The target was a nuclear transport factor 2 family protein from Actinomycetes: MTDGAASGIARRAMTAVEHGARDEWIGLFSSSATLEDPVDGTARRAGTVAIAEFWDTGIAMFETVRFDVHRIHEAPGEALVLADVSVSAPGGAAARYDAAIHYRIDDDGGISSLRAFWDLPAMLAQLAGE

The starting binder was a nanobody, numbered sequentially along its chain: EVQLVESGGGQVETGGSLRLSCQASGSDLSFYLMAWFRQRPGKEREFVATILKDGSFMTYGSSVKGRFTISRDNAKSTVYLQMNSLKPEDTAVYYCYAFSNTDNSWGQGTQVTVSS

Computed backbone of the complex, before any changes:
Amino acid sequence: MTDGAASGIARRAMTAVEHGARDEWIGLFSSSATLEDPVDGTARRAGTVAIAEFWDTGIAMFETVRFDVHRIHEAPGEALVLADVSVSAPGGAAARYDAAIHYRIDDDGGISSLRAFWDLPAMLAQLAGE
Amino acid sequence: EVQLVESGGGQVETGGSLRLSCQASGSDLSFYLMAWFRQRPGKEREFVATILKDGSFMTYGSSVKGRFTISRDNAKSTVYLQMNSLKPEDTAVYYCYAFSNTDNSWGQGTQVTVSS
Repeated sequence: MTDGAASGIARRAMTAVEHGARDEWIGLFSSSATLEDPVDGTARRAGTVAIAEFWDTGIAMFETVRFDVHRIHEAPGEALVLADVSVSAPGGAAARYDAAIHYRIDDDGGISSLRAFWDLPAMLAQLAGE
Repeated sequence: EVQLVESGGGQVETGGSLRLSCQASGSDLSFYLMAWFRQRPGKEREFVATILKDGSFMTYGSSVKGRFTISRDNAKSTVYLQMNSLKPEDTAVYYCYAFSNTDNSWGQGTQVTVSS
């Protein structure tokens, strides 16, 4: 499989999350980027500070995050990742969920928009042992 | 381990409002994602709302979106659920839930009854 520029940036973003590489991950975003994770129509972060806060209050809650990528659909400046995401916490809480993650890449190679589609209520039920 | 106690439940007329509180102790609430779930009579427990540690993102179940608002006051170790435009279908036991990278916990629940 030949990766294009958008696929490559999407893979770098996911790898940074898997490695806990906070500053590397933040650095992949353009300064005016937006993030919706999960997309629900009311929760949108914009700009470097808000995106860093998403890492600190969301991603960092988990000891591990792993992406099992099934496919990447690519168009010029865009990548749509279809993956299973597995998360765990030190107390043994864990969840696995299906996600579609859309990346839009600007002309300078930065992520201008990240939109992740997945079922947060279902993930929370798994973490709670339901 | 964080301990959670819900309060503010009771009986209210259709169209009315209630505000639920969830008081945390035993740990600093600012380390936790907080959520509300409910269990309606004869149904499984279902998601109502969640709020991240810093209060900047909230997500709602489809049946309550636009009517319920979750908020948090970390200095008071409290999470709130403002419930407006209540319907008989909102009758349930409401549970507070806390999650962090070290532990998770449920409250014991508070009953909400919406009369016609």

All structures here were computed, and every change in binding reflects a model's assessment of the interface, not a measurement.

## Design 1: Neighbours in CDR2

We begin with F57Y+M58T, which was predicted to be affinity-neutral. These edits added a hydroxyl to one binder ring and shortened the methionine beside it. Neither the starting nanobody nor the variant could be placed reliably on the target, so there were no contacts to compare. The start remained our baseline, the best design so far.

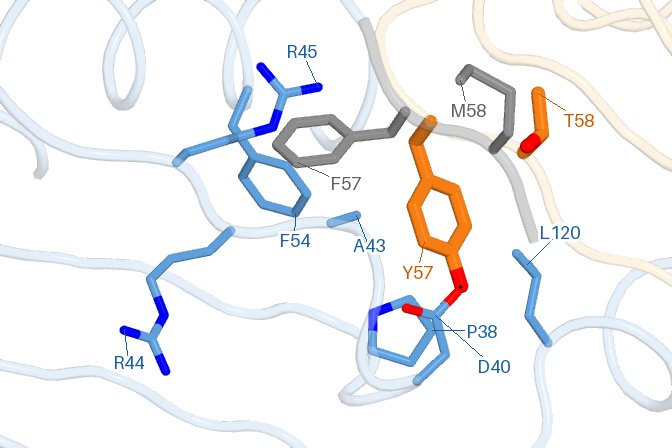
F57Y+M58T with target P38, D40, R45 and L120, showing old side chains in gray, new ones in orange and target residues in blue. In every panel, a dashed line is a polar contact in that particular model; some don't hold up in repeat predictions, and the text doesn't count them.

## Design 2: Two leucines

L33R+L52F performed worse than the baseline in the prediction. It put a charge into CDR1 and an aromatic ring into CDR2. With the binder's position still uncertain, contacts could not explain the decline, and the pair was dropped.

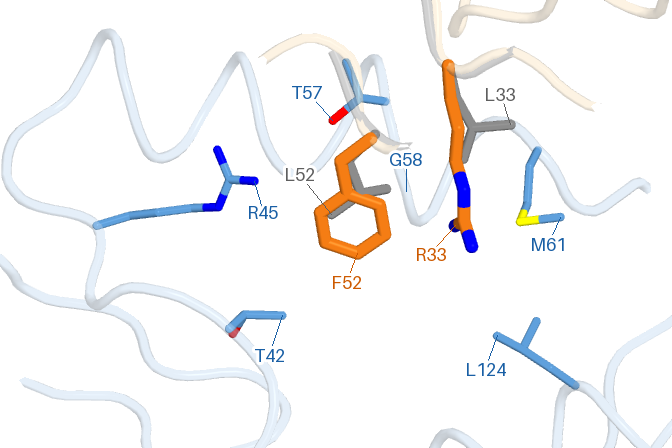
L33R+L52F with target T57, M61 and L124, the old binder laid onto the new pose.

## Design 3: Position 52 alone

Adding only L52F was expected to make binding tighter. A credible pose now emerged, although the new ring merely grazed target R45, T57 and L120, too little to explain the gain by itself. In this pose binder L33 rested on target M61 and L124. That greasy setting suggests why the previous design, with an arginine there, had suffered. L52F entered the baseline.

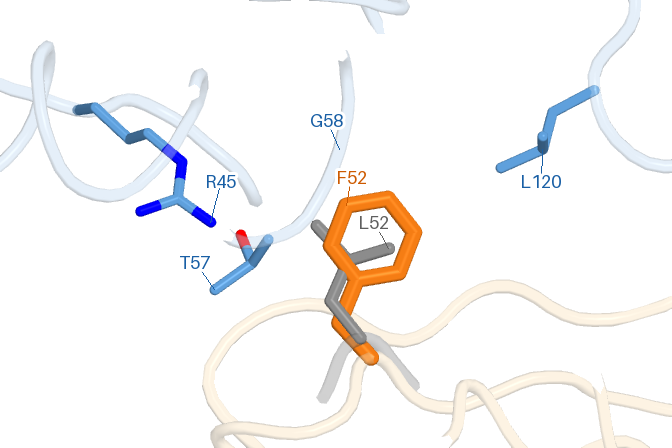
L52F with target R45, T57, G58 and L120.

## Design 4: Across the three loops

L33M+F52Y+F99L came out with a predicted loss in affinity. Binder M33 kept the leucine's partners, and Y52 settled against target F54. In CDR3, however, F99 had reached target M61, F62, A89 and L127, whereas the smaller leucine held only M61. Binder F37 also left target A128, while T59 gained a hydrogen bond to target D40. Thinner packing at 99 was a plausible cause, though not an isolated one. We kept the baseline.

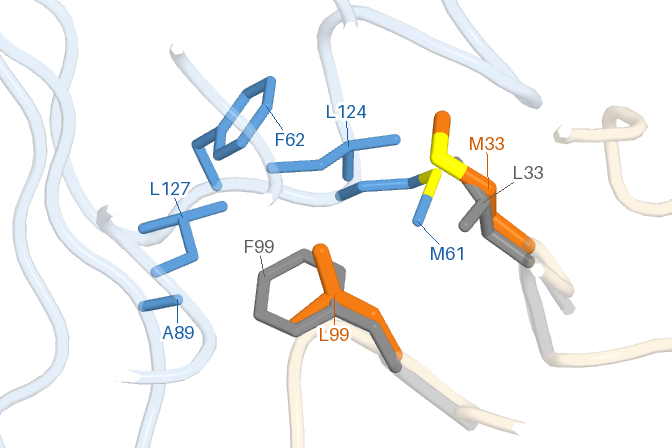
F99L and L33M with target M61, F62, A89, L124 and L127.

## Design 5: A lysine and two smaller side chains

Under F52K+Y97F+N104S, modelled affinity fell sharply. Binder F52 had lain near target L120, Y97 against target A128, and N104 at the edge of target A93. Afterwards no dependable pose remained. A lysine near both a leucine and target R45 may have been unwelcome, but the other edits could have contributed. None was retained.

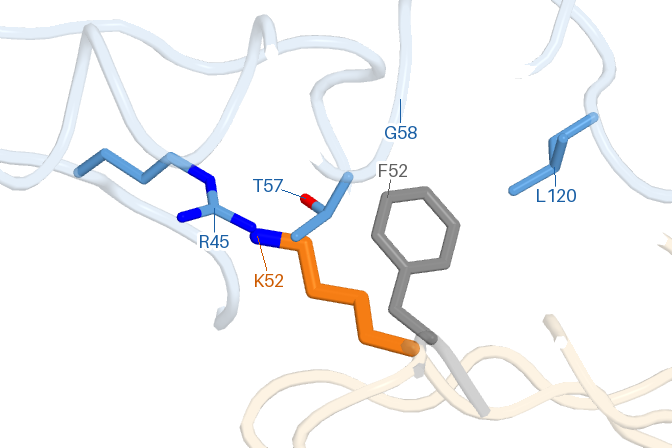
F52K with target R45, T57 and L120, the variant laid onto the earlier design's pose.

## Design 6: Positions 56 and 59

S56I+T59N was predicted to be affinity-enhancing. Isoleucine gave up the serine's hydrogen bond to target R45 and found no lasting partner. But where binder T59 had only skimmed the surface, the longer asparagine hydrogen-bonded to target D40 and packed against L120. Binder D54 also formed a salt bridge with target R45. These new interactions probably outweighed the lost one, and both edits went forward.

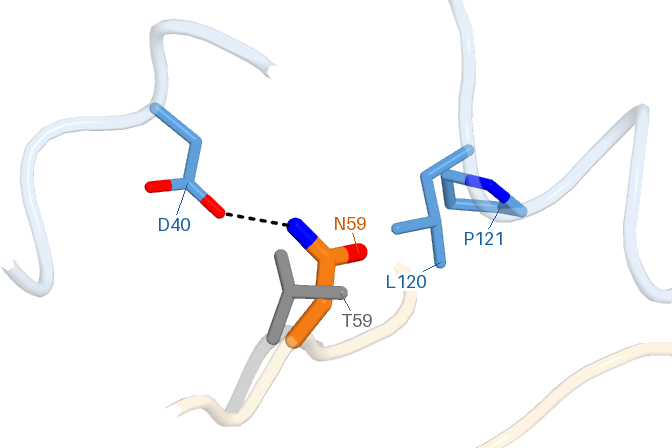
T59N with target D40, L120 and P121.

## Design 7: The tyrosine at 97

Against the target, Y97Q was predicted to perform far worse than the baseline. The binder's tyrosine had lain against target A128, and with glutamine the complex could no longer be placed with confidence. This single edit suggests that a flexible amide could not replace a broad ring against that helix. Y97 stayed.

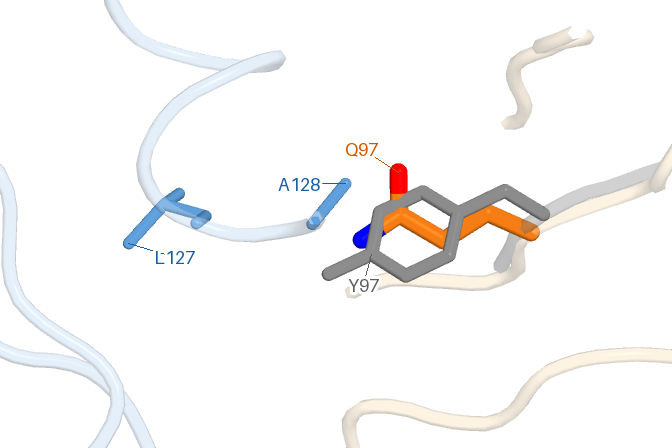
Y97Q with target L127 and A128.

## Design 8: Rearranging the CDR2 rings

Adding K53Y+F57L+M58F was expected to weaken binding. Binder Y53 leaned on target T57, just as the lysine had. Leucine at 57 exchanged the phenylalanine's packing on target P38, D40 and L120 for T42 alone, and F58 lost the methionine's faint contacts. The new rings apparently failed to make up for the one removed, so the baseline stood.

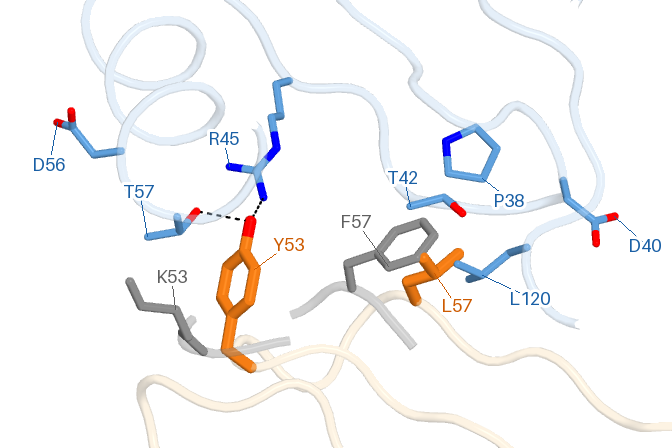
F57L and K53Y with target P38, D40, T42, T57 and L120.

## Design 9: Serine at 52

F52S brought a large computed loss in affinity. In the current baseline, binder F52 packed against target L120, while serine held on to nothing. Binder K53 picked up target M61, evidently without compensating. A small polar group probably left this hydrophobic surface uncovered, and we retained the phenylalanine.

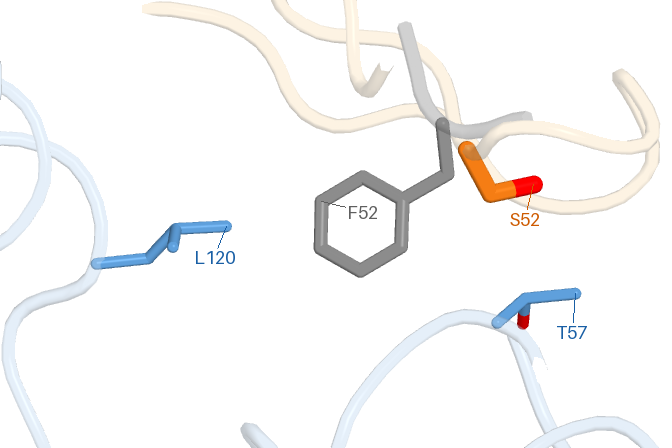
F52S with target T57 and L120.

## Design 10: Changing the charge of CDR2

Under D54K+F57R+N59L, predicted affinity dropped steeply and the pose became unreliable. The edits removed the salt bridge to target R45, the ring on target P38 and L120, and the amide bonded to target D40. They also introduced two positive charges near that arginine. Repulsion was a reasonable suspect, but so much changed that no single edit could be blamed. All were discarded.

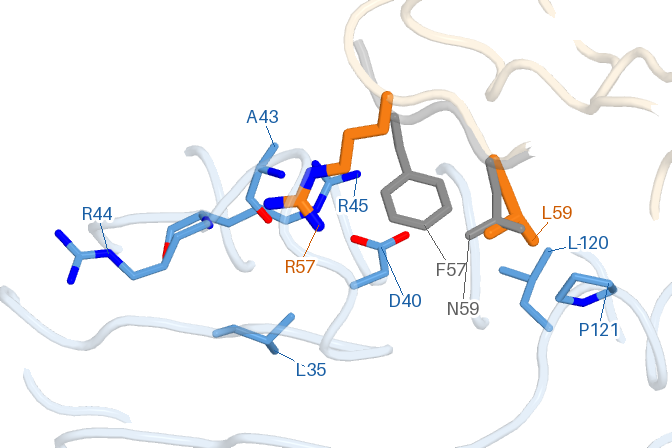
F57R and N59L with target D40, R45 and L120, the variant laid onto the earlier design's pose.

## Design 11: Positions 53 and 101

The prediction for K53G+N101R was enhanced affinity. Glycine surrendered most of the lysine's contact with target T57. In CDR3, arginine kept the asparagine's packing on target M61 and added hydrogen bonds to the backbone of A60 and F62, while its own backbone bonded to that of M61. Arginine suits such a site, since carbonyls at a helix end often have room for a donor.

Elsewhere, binder D54 gained target E53, and I56 gained target A43 and R45, while F37 lost target A125 and N59 lost target L120. The new bonds were a likely benefit, though the edits were never separated. Both joined the baseline.

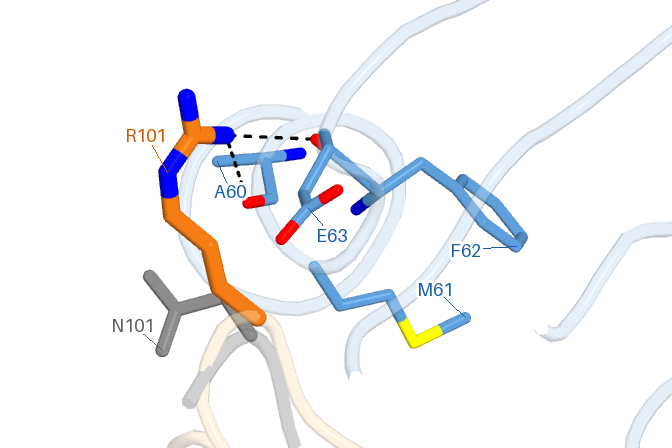
N101R with target A60, M61, F62 and E63.

## Design 12: Positions 54 and 97

D54L+Y97S was modelled as performing far worse than the baseline. Binder L54 still touched target E53 but could not form the salt bridge to R45, and S97 no longer reached target A128. Packing shifted elsewhere too, with binder F52 leaving target L120, and binder E44 came close to the like-charged target E130. The result echoed Y97Q, although the missing salt bridge may also have mattered. Neither edit was kept.

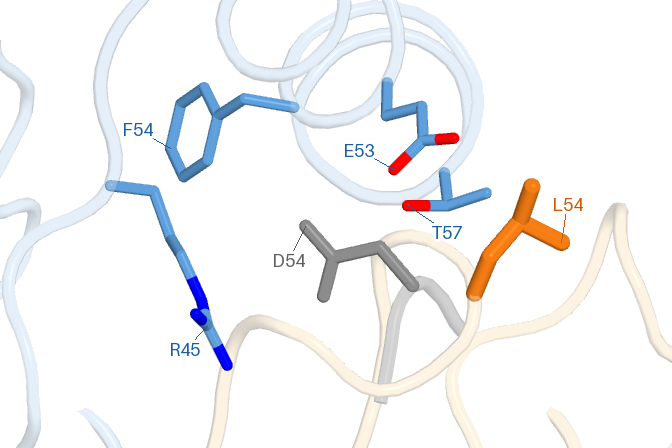
D54L with target R45, E53, F54 and T57.

## Design 13: Proline in CDR3

Adding S100P was expected to loosen binding. Proline packed on target M61, which the serine had only brushed. Next door, however, binder R101 lost its hydrogen bonds to the backbone of target A60 and M61. Proline restricts a loop's shape, and it probably pulled its neighbour out of alignment. We stayed with serine.

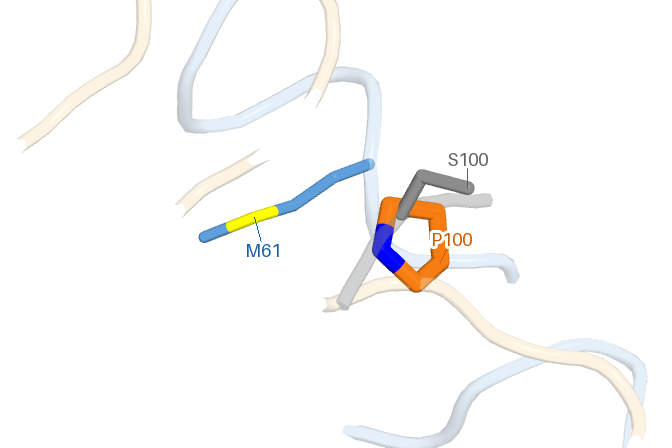
S100P with target M61.

## Design 14: Smaller residues and an aspartate

I56G+F57S+T102D yielded a predicted gain in affinity. Glycine gave up the isoleucine's packing on target A43 and R45. Serine replaced the ring's contacts with hydrogen bonds to the backbone of target D37 and to the side chain of R45, while its own backbone bonded to target D40. In CDR3, D102 lost the threonine's slight touch on target P90.

Meanwhile, binder F52 gained target G58 and M61, and T50 gained target L120, although N104 lost a bond to the backbone of target L127. Less bulk may have let CDR2 sit closer to this polar loop. The three edits went forward together, with their separate shares unknown.

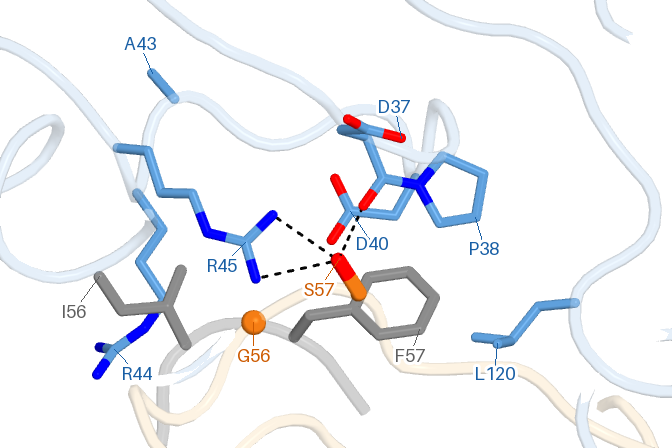
F57S and I56G with target D37, D40, R45 and L120.

## Design 15: Three changes along CDR2

Under G56S+S57Y+N59T, computed affinity moved far downward. The new residues looked well connected. Binder S56 bonded to target R45, Y57 packed on target P38, T42 and L120, and both Y57 and T59 bonded to target D40. Yet the serine's bonds from position 57 were gone, F52 lost target F54 and G58, and T50 lost target L120. Extra bulk seemed to have unseated the loop, and the baseline held.

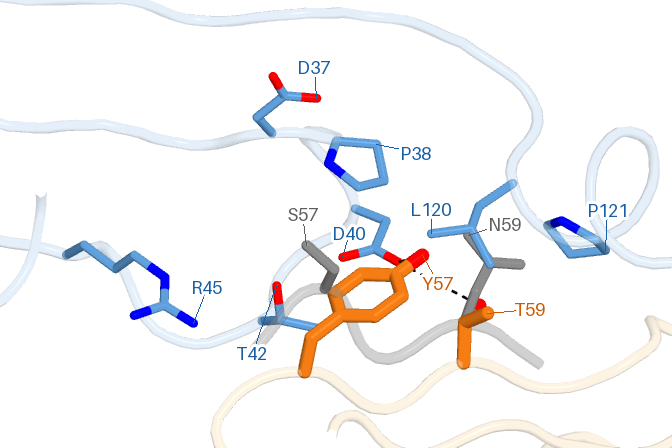
S57Y and N59T with target D37, P38, D40, R45 and L120.

## Design 16: Positions 56 and 99

G56V+F99Y was predicted to be strongly affinity-reducing. Valine packed on target A43 and R45, where glycine had made only light contact. Tyrosine kept most of the phenylalanine's partners and added a bond to the backbone of target M61. But binder S57 lost its backbone bond to target D40, F52 lost target G58, and R101 lost target P90. Either edit could have disturbed its neighbours, and both were left behind.

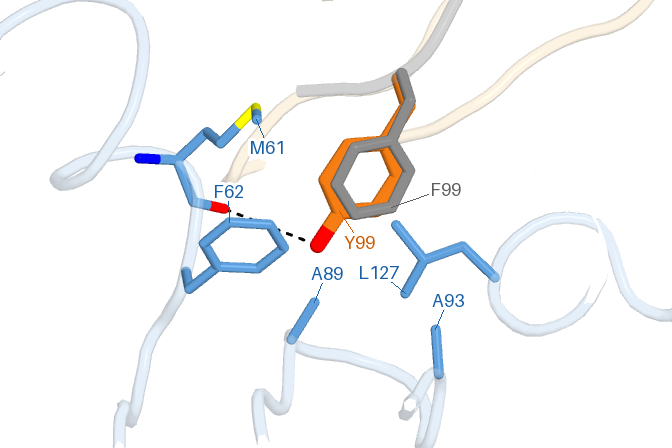
F99Y with target M61, F62, A89, A93 and L127.

## Design 17: The glycine at 55

G55Y performed far worse than the baseline in the model. Glycine had scarcely met target R44, whereas tyrosine packed on target R45 and A50. In exchange, binder S57 lost its bonds to target D37 and D40, F52 lost target F54, and D54 sat unfavorably near target E53. The turn probably needed glycine's size or flexibility, so G55 remained.

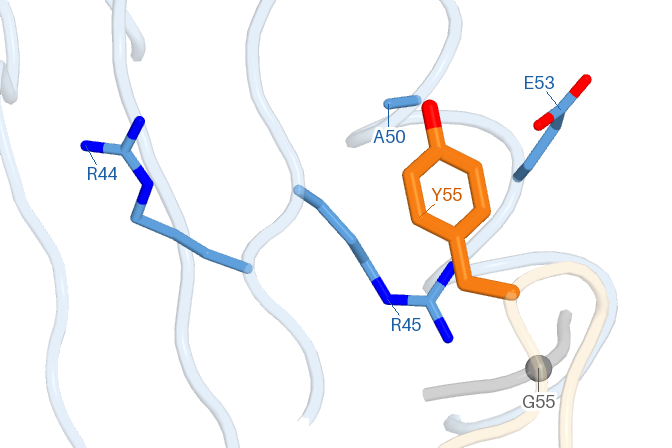
G55Y with target R44, R45, A50 and E53.

## What the target wants

The best design overall was design 14, with a confidently modelled interface and predicted binding far better than the start. It carried L52F+K53G+S56G+F57S+T59N+N101R+T102D: EVQLVESGGGQVETGGSLRLSCQASGSDLSFYLMAWFRQRPGKEREFVATIFGDGGSMNYGSSVKGRFTISRDNAKSTVYLQMNSLKPEDTAVYYCYAFSRDDNSWGQGTQVTVSS

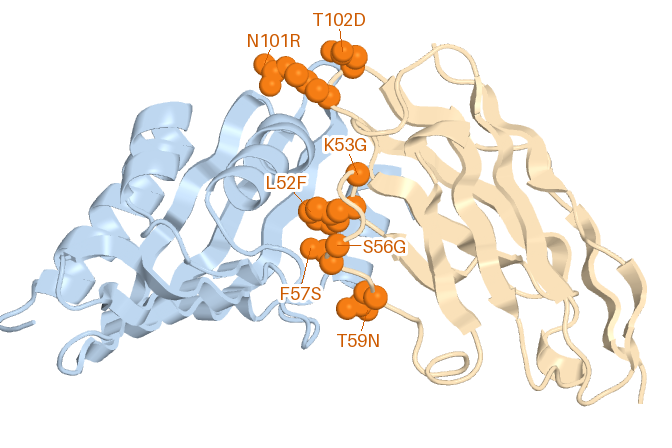
The whole final complex, with the target in pale blue, the binder in pale orange and side chains that differ from the start as orange spheres.

The predictions favored hydrophobic cover for the target's helices. Binder F52 lay across target F54, G58, M61 and L120, Y97 covered target L124 and A128, and F99 met target M61, F62, A93 and L127. Replacing F52 or Y97 alone with a smaller polar residue was very costly. Binder L33, F37, F47 and T50 all packed around target L124, and a charge at 33 was disfavored.

Around this core, the predictions favored well-placed polar groups: an acid at binder 54 for target R45, a serine at 57 for target D37, D40 and R45, and an arginine at 101 for the backbone of target A60 and F62. In the framework, the binder's own R45 paired with target E130.

Once that arrangement had formed, the predictions favored keeping glycine at binder 55 and, less certainly, at 56, and avoiding renewed bulk at 57 or proline at 100. Such edits made contacts of their own, but repeatedly cost their neighbours interactions that appeared to matter more.